The target is a bacterial 2Fe-2S ferredoxin-type domain-containing protein, possibly shown here as a single domain.

Target sequence: MSPSTSTITLYVNGRPYSIDVQHHWTLLDVLREELDLTGAKRGCDRGECGSCTVLLAGKPVNACQLLAMQIGPRPVITIEGLAGDDGLDTVQQAFLDNDGGQCGFCTPGFVLAARHLLYTNPDPSEEDIRQALAGNLCRCNAYGRIIQSVREAARSAPH

Starting minibinder sequence: SLMNLIEKVLKADEPTEESRKMEEWLLNSEEGRYQFVTIIQFLGMYDLDLLRKGSKFLIDTVAKKDKKEAEEYKEQMEYAEKAYEEYLNQ

All structures and binding outcomes below are computed predictions, not measurements.

## Mutant 1: Met45 to Leu

Mutating Met45 to Leu in helix 3 of the binder leaves predicted binding essentially unchanged. Methionine rests against the target's Leu55, Gly58 and His116. Leucine keeps the Gly58 and His116 contacts but exchanges Leu55 for Tyr119 and Thr120, suggesting that either hydrophobic side chain can serve here. The starting design remains the incumbent, the best design so far.

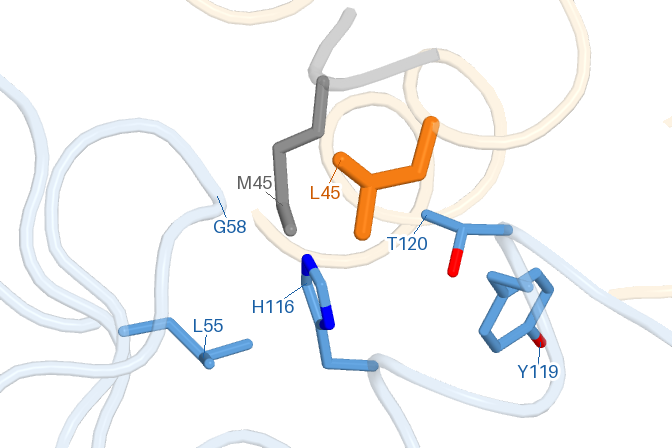
Met45 to Leu, with the old side chain in gray, the new one in orange, and target residues Leu55, Gly58, His116, Tyr119 and Thr120 in blue. In every panel, a dashed line is a polar contact in that particular model; a bond that most other predictions lack is treated as absent in the text.

## Mutant 2: Phe42 to Gln

Changing the binder's Phe42 to Gln, also in helix 3, is predicted to strengthen binding. Phenylalanine lies against the target's Leu55, Leu82 and Arg115, whereas glutamine packs against and hydrogen-bonds to target Tyr119. Elsewhere, the backbone of binder Leu2 gains a hydrogen bond to target Asp86, and binder Tyr87 gains one to target His116. Binder Met45 trades target Leu55 for Tyr119. A slimmer, polar side chain may let the binder settle into a better hydrogen-bonded position. This mutant becomes the incumbent, and Gln42 is carried forward.

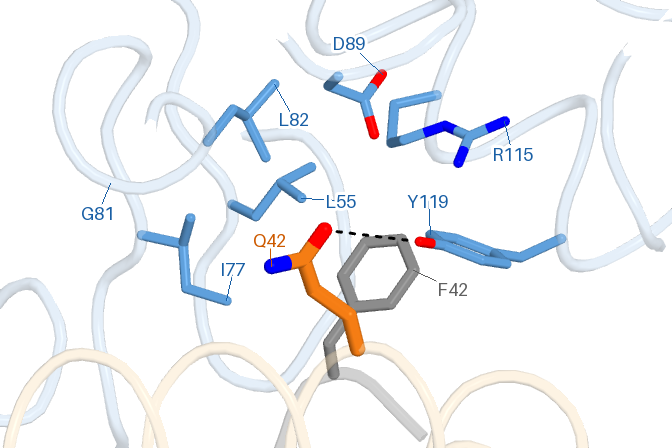
Phe42 to Gln, shown with target residues including Leu55, Leu82, Arg115 and Tyr119.

## Mutant 3: Tyr87 to Trp

Predicted binding weakens when Tyr87, in binder helix 5, is mutated to Trp. Tyrosine contacts the target's Gly58 and Lys59 and hydrogen-bonds to His116, while tryptophan retains only Lys59. Binder Tyr84 also loses contact with target Pro75. The larger ring lacks a hydroxyl and probably cannot reproduce tyrosine's polar reach. The incumbent keeps Tyr87.

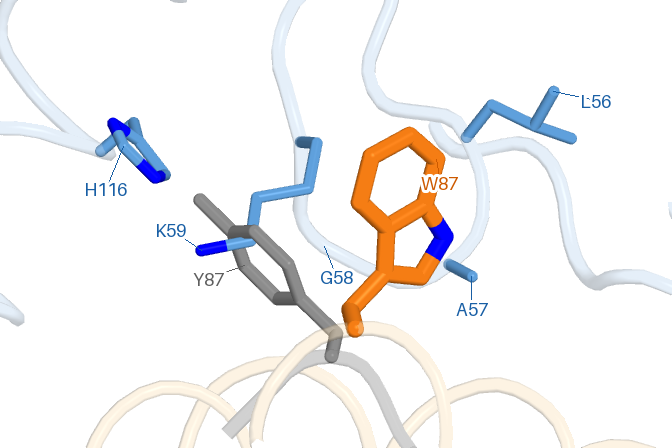
Tyr87 to Trp beside target Gly58, Lys59, His116 and neighboring residues.

## Mutant 4: Ala80 to Leu

The mutation of Ala80 to Leu in binder helix 5 is predicted to weaken binding. Alanine sits against Pro75 in a target loop, and leucine, despite its size, only grazes that residue. A methyl group seems to suit this close approach, where a longer side chain may have to turn away. Ala80 is retained.

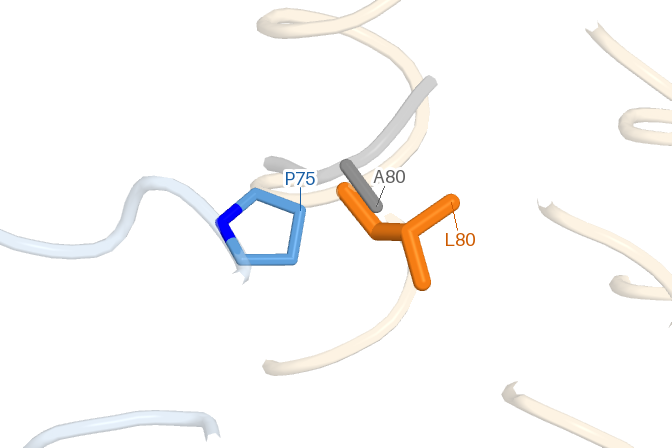
Ala80 to Leu next to target Pro75.

## Mutant 5: Gln76 to Tyr

With Gln76 changed to Tyr in binder helix 5, the model predicts weaker binding. Both side chains contact Tyr11 on a target strand, but only glutamine also hydrogen-bonds to the backbone of target Gly14. Binder Tyr34 loses its contact with target Pro16 as well. A rigid ring may fit this spot less comfortably than a flexible amide, and the mutation is discarded.

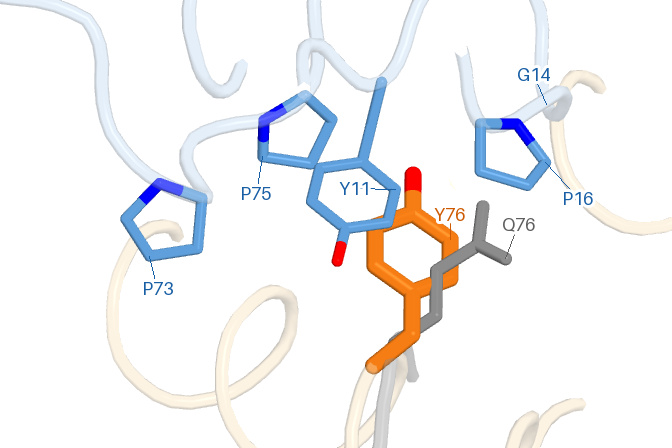
Gln76 to Tyr among target Tyr11, Gly14, Pro16, Pro73 and Pro75.

## Mutant 6: Gln41 to Arg

Mutating Gln41 to Arg in binder helix 3 is predicted to weaken binding greatly. Glutamine rests on target Pro75. The mutant cannot be placed on the target with confidence, so its contacts are unknown. A long, charged side chain may be hard to accommodate against this nonpolar part of the loop. The incumbent stands.

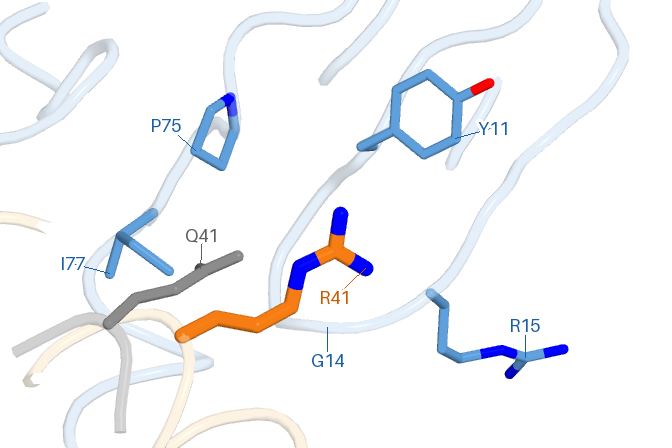
Gln41 to Arg, drawn with target Tyr11, Gly14, Arg15, Pro75 and Ile77.

## Mutant 7: Tyr84 to Arg

Changing Tyr84 to Arg in binder helix 5 weakens predicted binding. In the incumbent, tyrosine covers the target's Ala57, Gly58 and Pro75 and hydrogen-bonds to the Gly58 backbone. Arginine makes a hydrogen bond to the Ala57 backbone but gives up the packing. The ring's broad contact with these loops appears to be worth more than a polar link alone, and Tyr84 stays.

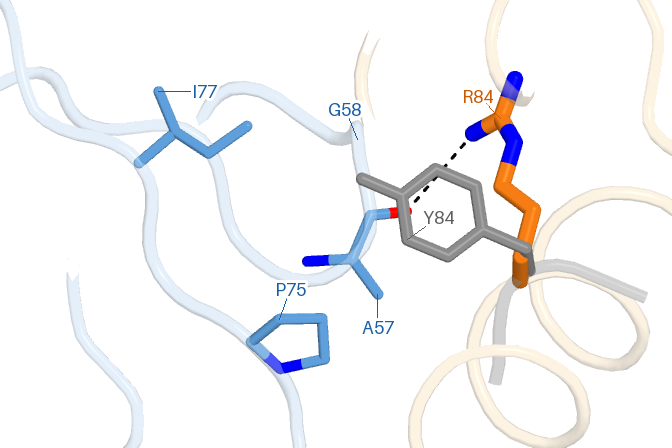
Tyr84 to Arg with target Ala57, Gly58, Pro75 and Ile77.

## Mutant 8: Tyr34 to Trp

Binding is predicted to weaken on mutation of Tyr34 to Trp in binder helix 3. Tyrosine lies along the target's Gly14, Arg15 and Pro16. Tryptophan touches only Gly14 and Arg15, and binder Gln76 loses its hydrogen bond to the Gly14 backbone. The added bulk brings no new contact and may hinder close approach to this stretch of the target. The mutation is not kept.

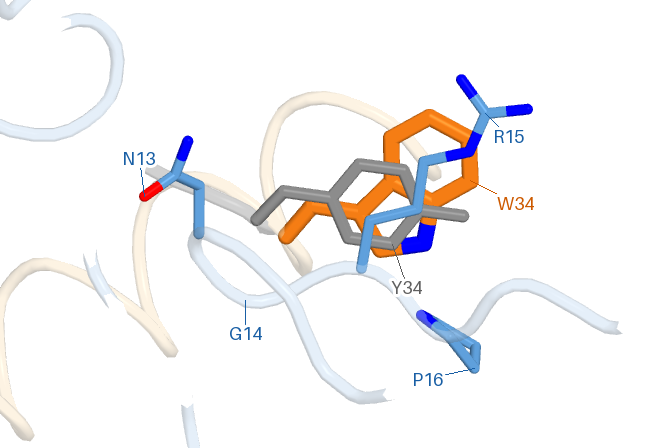
Tyr34 to Trp alongside target Asn13, Gly14, Arg15 and Pro16.

## Mutant 9: Glu31 to Leu

The mutation of Glu31 to Leu in binder helix 3 is predicted to weaken binding sharply. Neither side chain makes a persistent contact with the target, so the contacts do not explain the result. An effect on the binder's fold or on longer-range electrostatics is possible but unproven. The incumbent retains Glu31.

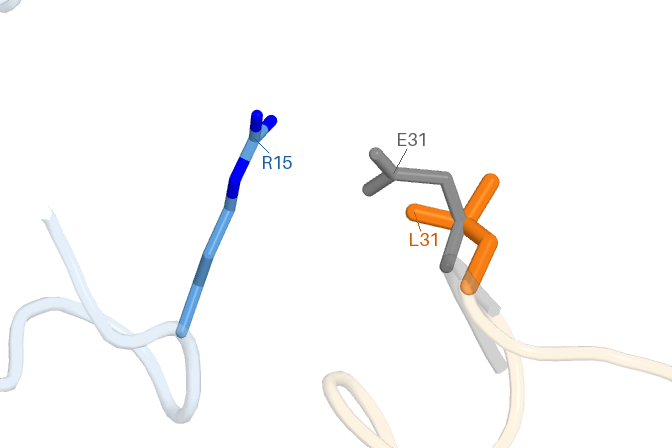
Glu31 to Leu, shown with target Arg15.

## Mutant 10: Gln42 to Trp

A large loss of predicted binding follows the mutation of Gln42 to Trp in binder helix 3. Glutamine's hydrogen bond and packing with target Tyr119 give way to contacts with target Leu55, Leu82 and Arg115, the same residues phenylalanine touched. The backbone hydrogen bond from binder Leu2 to target Asp86 also disappears. Both aromatic residues thus fare worse than glutamine, perhaps because a ring in this patch holds the binder in a less favorable position. Gln42 is kept.

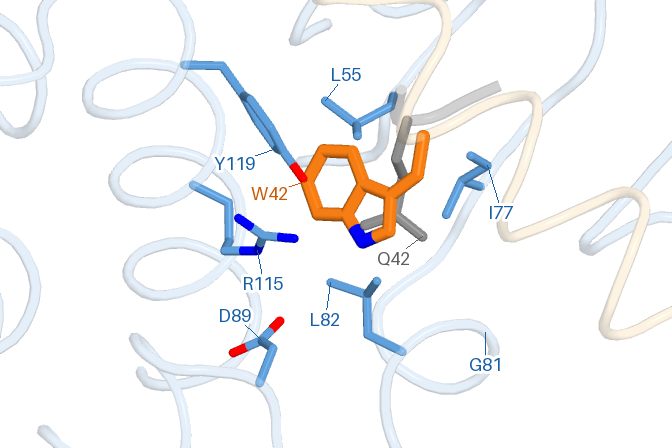
Gln42 to Trp, with target residues including Leu55, Leu82, Arg115 and Tyr119.

## Mutant 11: Asn4 to Glu

Mutating Asn4 to Glu in binder helix 1 has no appreciable effect on predicted binding. Asparagine has no lasting target contact, and glutamate merely brushes Pro158 near the target's C terminus. The position seems too peripheral for the added charge to matter. The incumbent is unchanged.

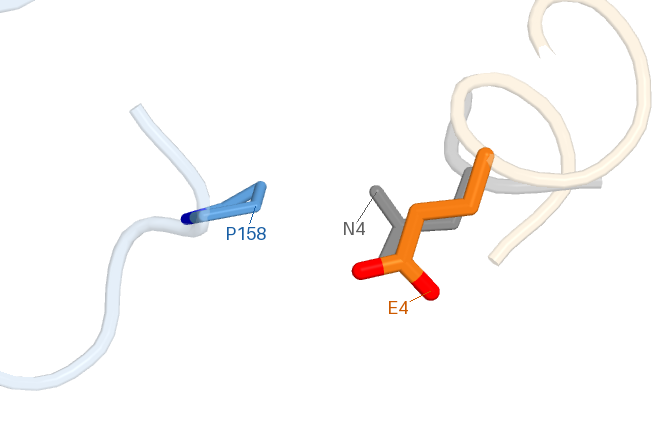
Asn4 to Glu near target Pro158.

## Mutant 12: Tyr46 to Ser

Predicted binding holds about level when Tyr46 is changed to Ser in binder helix 3. Tyrosine contacts the target's Tyr119 and His159. Serine still touches Tyr119, and binder Met3 picks up a contact with His159. The ring therefore looks dispensable, but removing it brings no advantage, and Tyr46 remains.

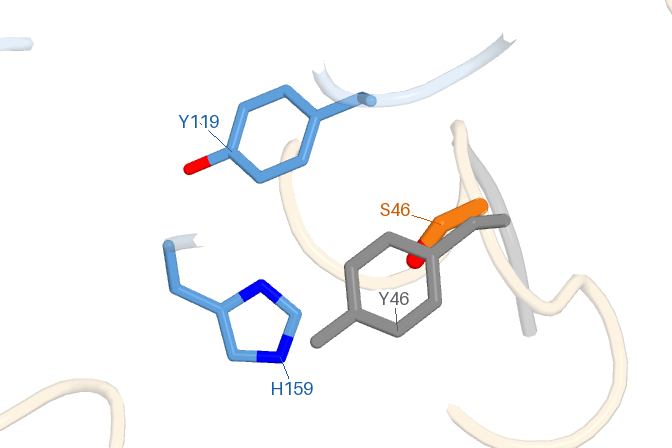
Tyr46 to Ser with target Tyr119 and His159.

## Mutant 13: Met45 to Glu

The mutation of Met45 to Glu in binder helix 3 is predicted to weaken binding severely. In the incumbent, methionine nestles against the target's Gly58, His116 and Tyr119, whereas the mutant yields no reliable bound arrangement. Since leucine was tolerated in the starting design, the likely problem is the cost of burying a carboxylate at a site suited to nonpolar side chains. Met45 is retained.

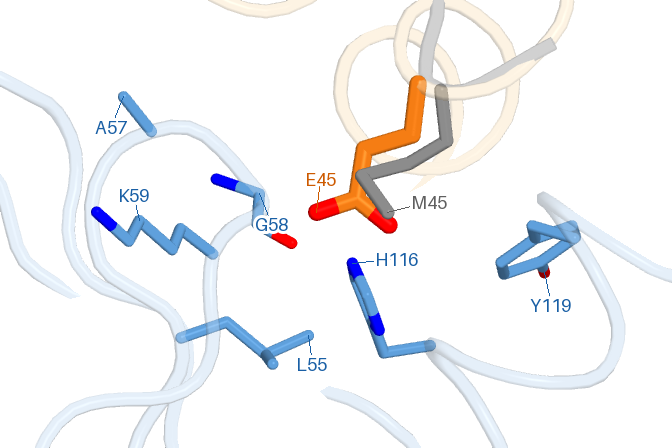
Met45 to Glu, with the mutant superimposed on the incumbent's pose near target Leu55, Gly58, His116 and Tyr119.

## Mutant 14: Tyr46 to Phe

Changing Tyr46 to Phe in binder helix 3 makes little difference to predicted binding. Tyrosine's packing against the target's Tyr119 and His159 dwindles to light contact with phenylalanine. Together with the serine mutant, this suggests that neither the ring nor its hydroxyl is essential. The incumbent again stands.

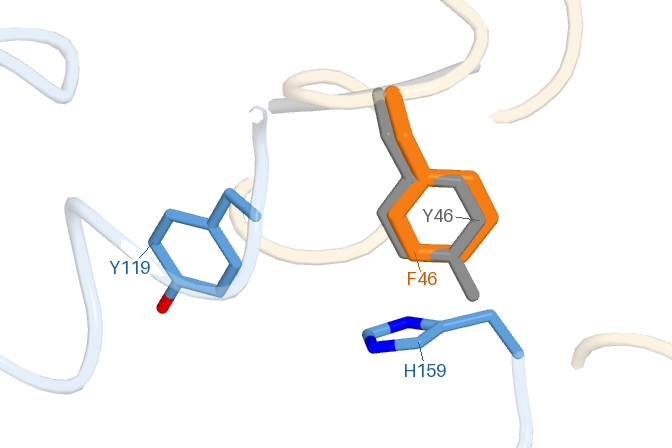
Tyr46 to Phe with target Tyr119 and His159.

## Mutant 15: Tyr79 to Phe

Mutating Tyr79 to Phe in binder helix 5 is predicted to weaken binding. Both rings lie against Pro73 in a target loop, and the contacts offer no explanation for the difference. The hydroxyl may help through solvation or interactions within the binder. Tyr79 is kept.

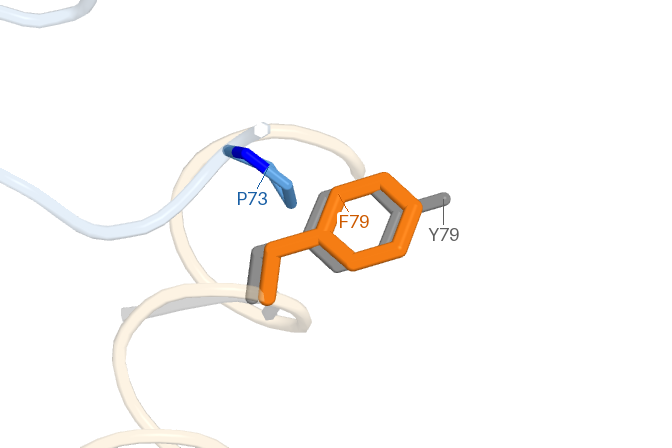
Tyr79 to Phe beside target Pro73.

## Mutant 16: Tyr34 to Ile

With Tyr34 mutated to Ile in binder helix 3, predicted binding weakens markedly. Isoleucine keeps tyrosine's contacts with target Gly14 and Arg15 but not Pro16. A salt bridge appears between binder Glu31 and target Arg15, yet does not rescue the mutant. The contacts do little to explain so large a loss, although branching close to the backbone may fit poorly in the helix or against the target. The mutation is discarded.

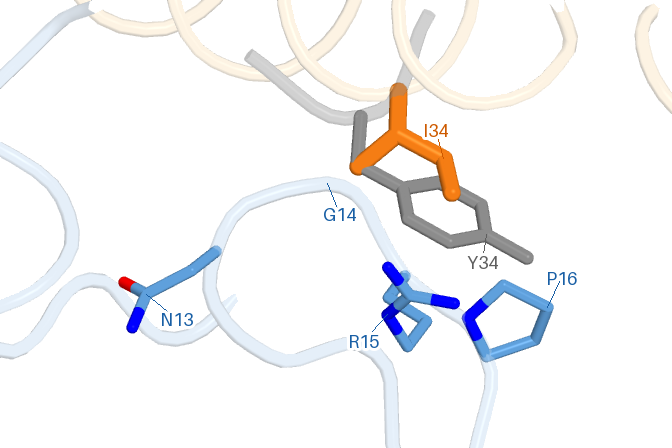
Tyr34 to Ile alongside target Asn13, Gly14, Arg15 and Pro16.

## Mutant 17: Thr38 to Ser

The mutation of Thr38 to Ser in binder helix 3 is predicted to weaken binding substantially. Threonine hydrogen-bonds to the backbone of target Asn13 and Gly14 and packs against Asn13 and Ile77. Serine preserves only the packing on Asn13. Binder Gln76 also loses its bond to target Gly14, and a new hydrogen bond from binder Gln42 to the target's Gly81 backbone does not compensate. Threonine's methyl group probably both fills space and orients the hydroxyl toward the loop. Thr38 stays.

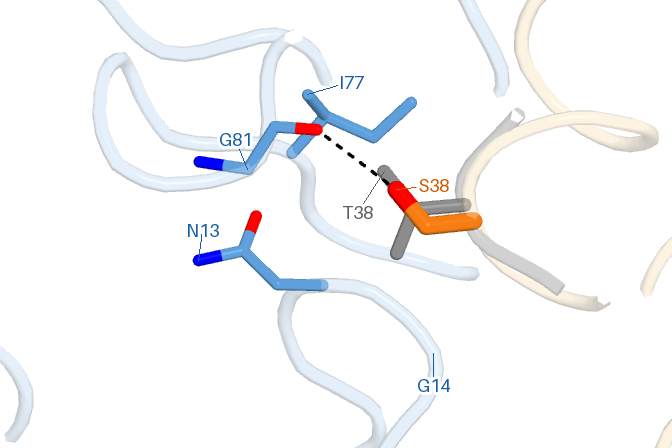
Thr38 to Ser among target Asn13, Gly14, Ile77 and Gly81.

## Mutant 18: Tyr34 to Ala

Changing Tyr34 to Ala in binder helix 3 is predicted to strengthen binding. Alanine keeps the contacts with target Gly14 and Arg15 and gives up Pro16, while binder Gln76 loses its hydrogen bond to the Gly14 backbone. The tryptophan mutant shows the same changes with the opposite outcome, so these contacts cannot account for the gain. A small, helix-favoring residue may simply fit here with less strain than tyrosine, tryptophan or isoleucine. This mutant becomes the incumbent.

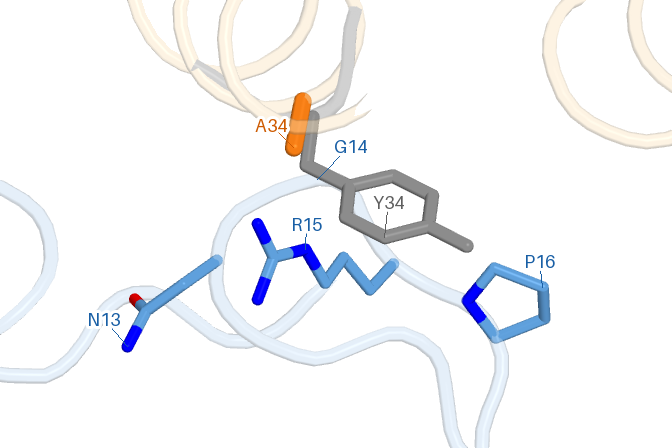
Tyr34 to Ala alongside target Asn13, Gly14, Arg15 and Pro16.

## The resulting design

The best design overall carries two mutations, Phe42 to Gln and Tyr34 to Ala. It is predicted to bind far more strongly than the starting design, and its interface is modeled with confidence.

Final sequence: SLMNLIEKVLKADEPTEESRKMEEWLLNSEEGRAQFVTIIQQLGMYDLDLLRKGSKFLIDTVAKKDKKEAEEYKEQMEYAEKAYEEYLNQ

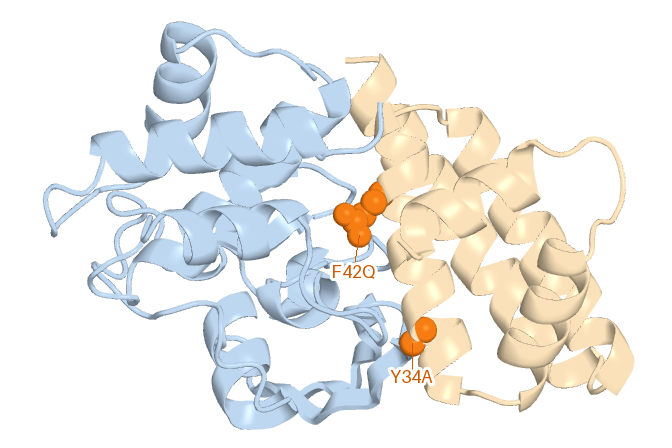
The whole final complex, with the target in pale blue, the binder in pale orange, and the side chains that differ from the start as orange spheres.

## What the target favors

The predictions favor an interface carried by binder helices 3 and 5. On helix 3, position 34 does best with a small side chain against target Gly14 and Arg15. Position 38 calls for threonine, which bonds to the backbone of target Asn13 and Gly14 while touching Ile77. Neutral glutamine suits position 41, against target Pro75, and position 42, where it hydrogen-bonds to target Tyr119. Position 45 favors a nonpolar residue such as methionine or leucine near target Gly58 and Tyr119.

On helix 5, the predictions favor glutamine at 76 against target Tyr11, and alanine at 80 against target Pro75. Tyrosine is preferred at 79 on target Pro73, at 84 across target Ala57, Gly58 and Pro75, and at 87, where it hydrogen-bonds to target His116. Binder positions 4 and 46 tolerate the changes tried.

The predictions argue against bulky or branched residues at binder positions 34 and 80, aromatic rings at 42 and 76, and tryptophan at 87. They also disfavor arginine at 41 or 84, glutamate at 45, and the seemingly conservative removal of Thr38's methyl or Tyr79's hydroxyl. Binder Glu31 is best left in place on present evidence: although it lies near the like-charged target Asp85 in the final model, replacing it with leucine in an earlier incumbent is predicted to weaken binding greatly.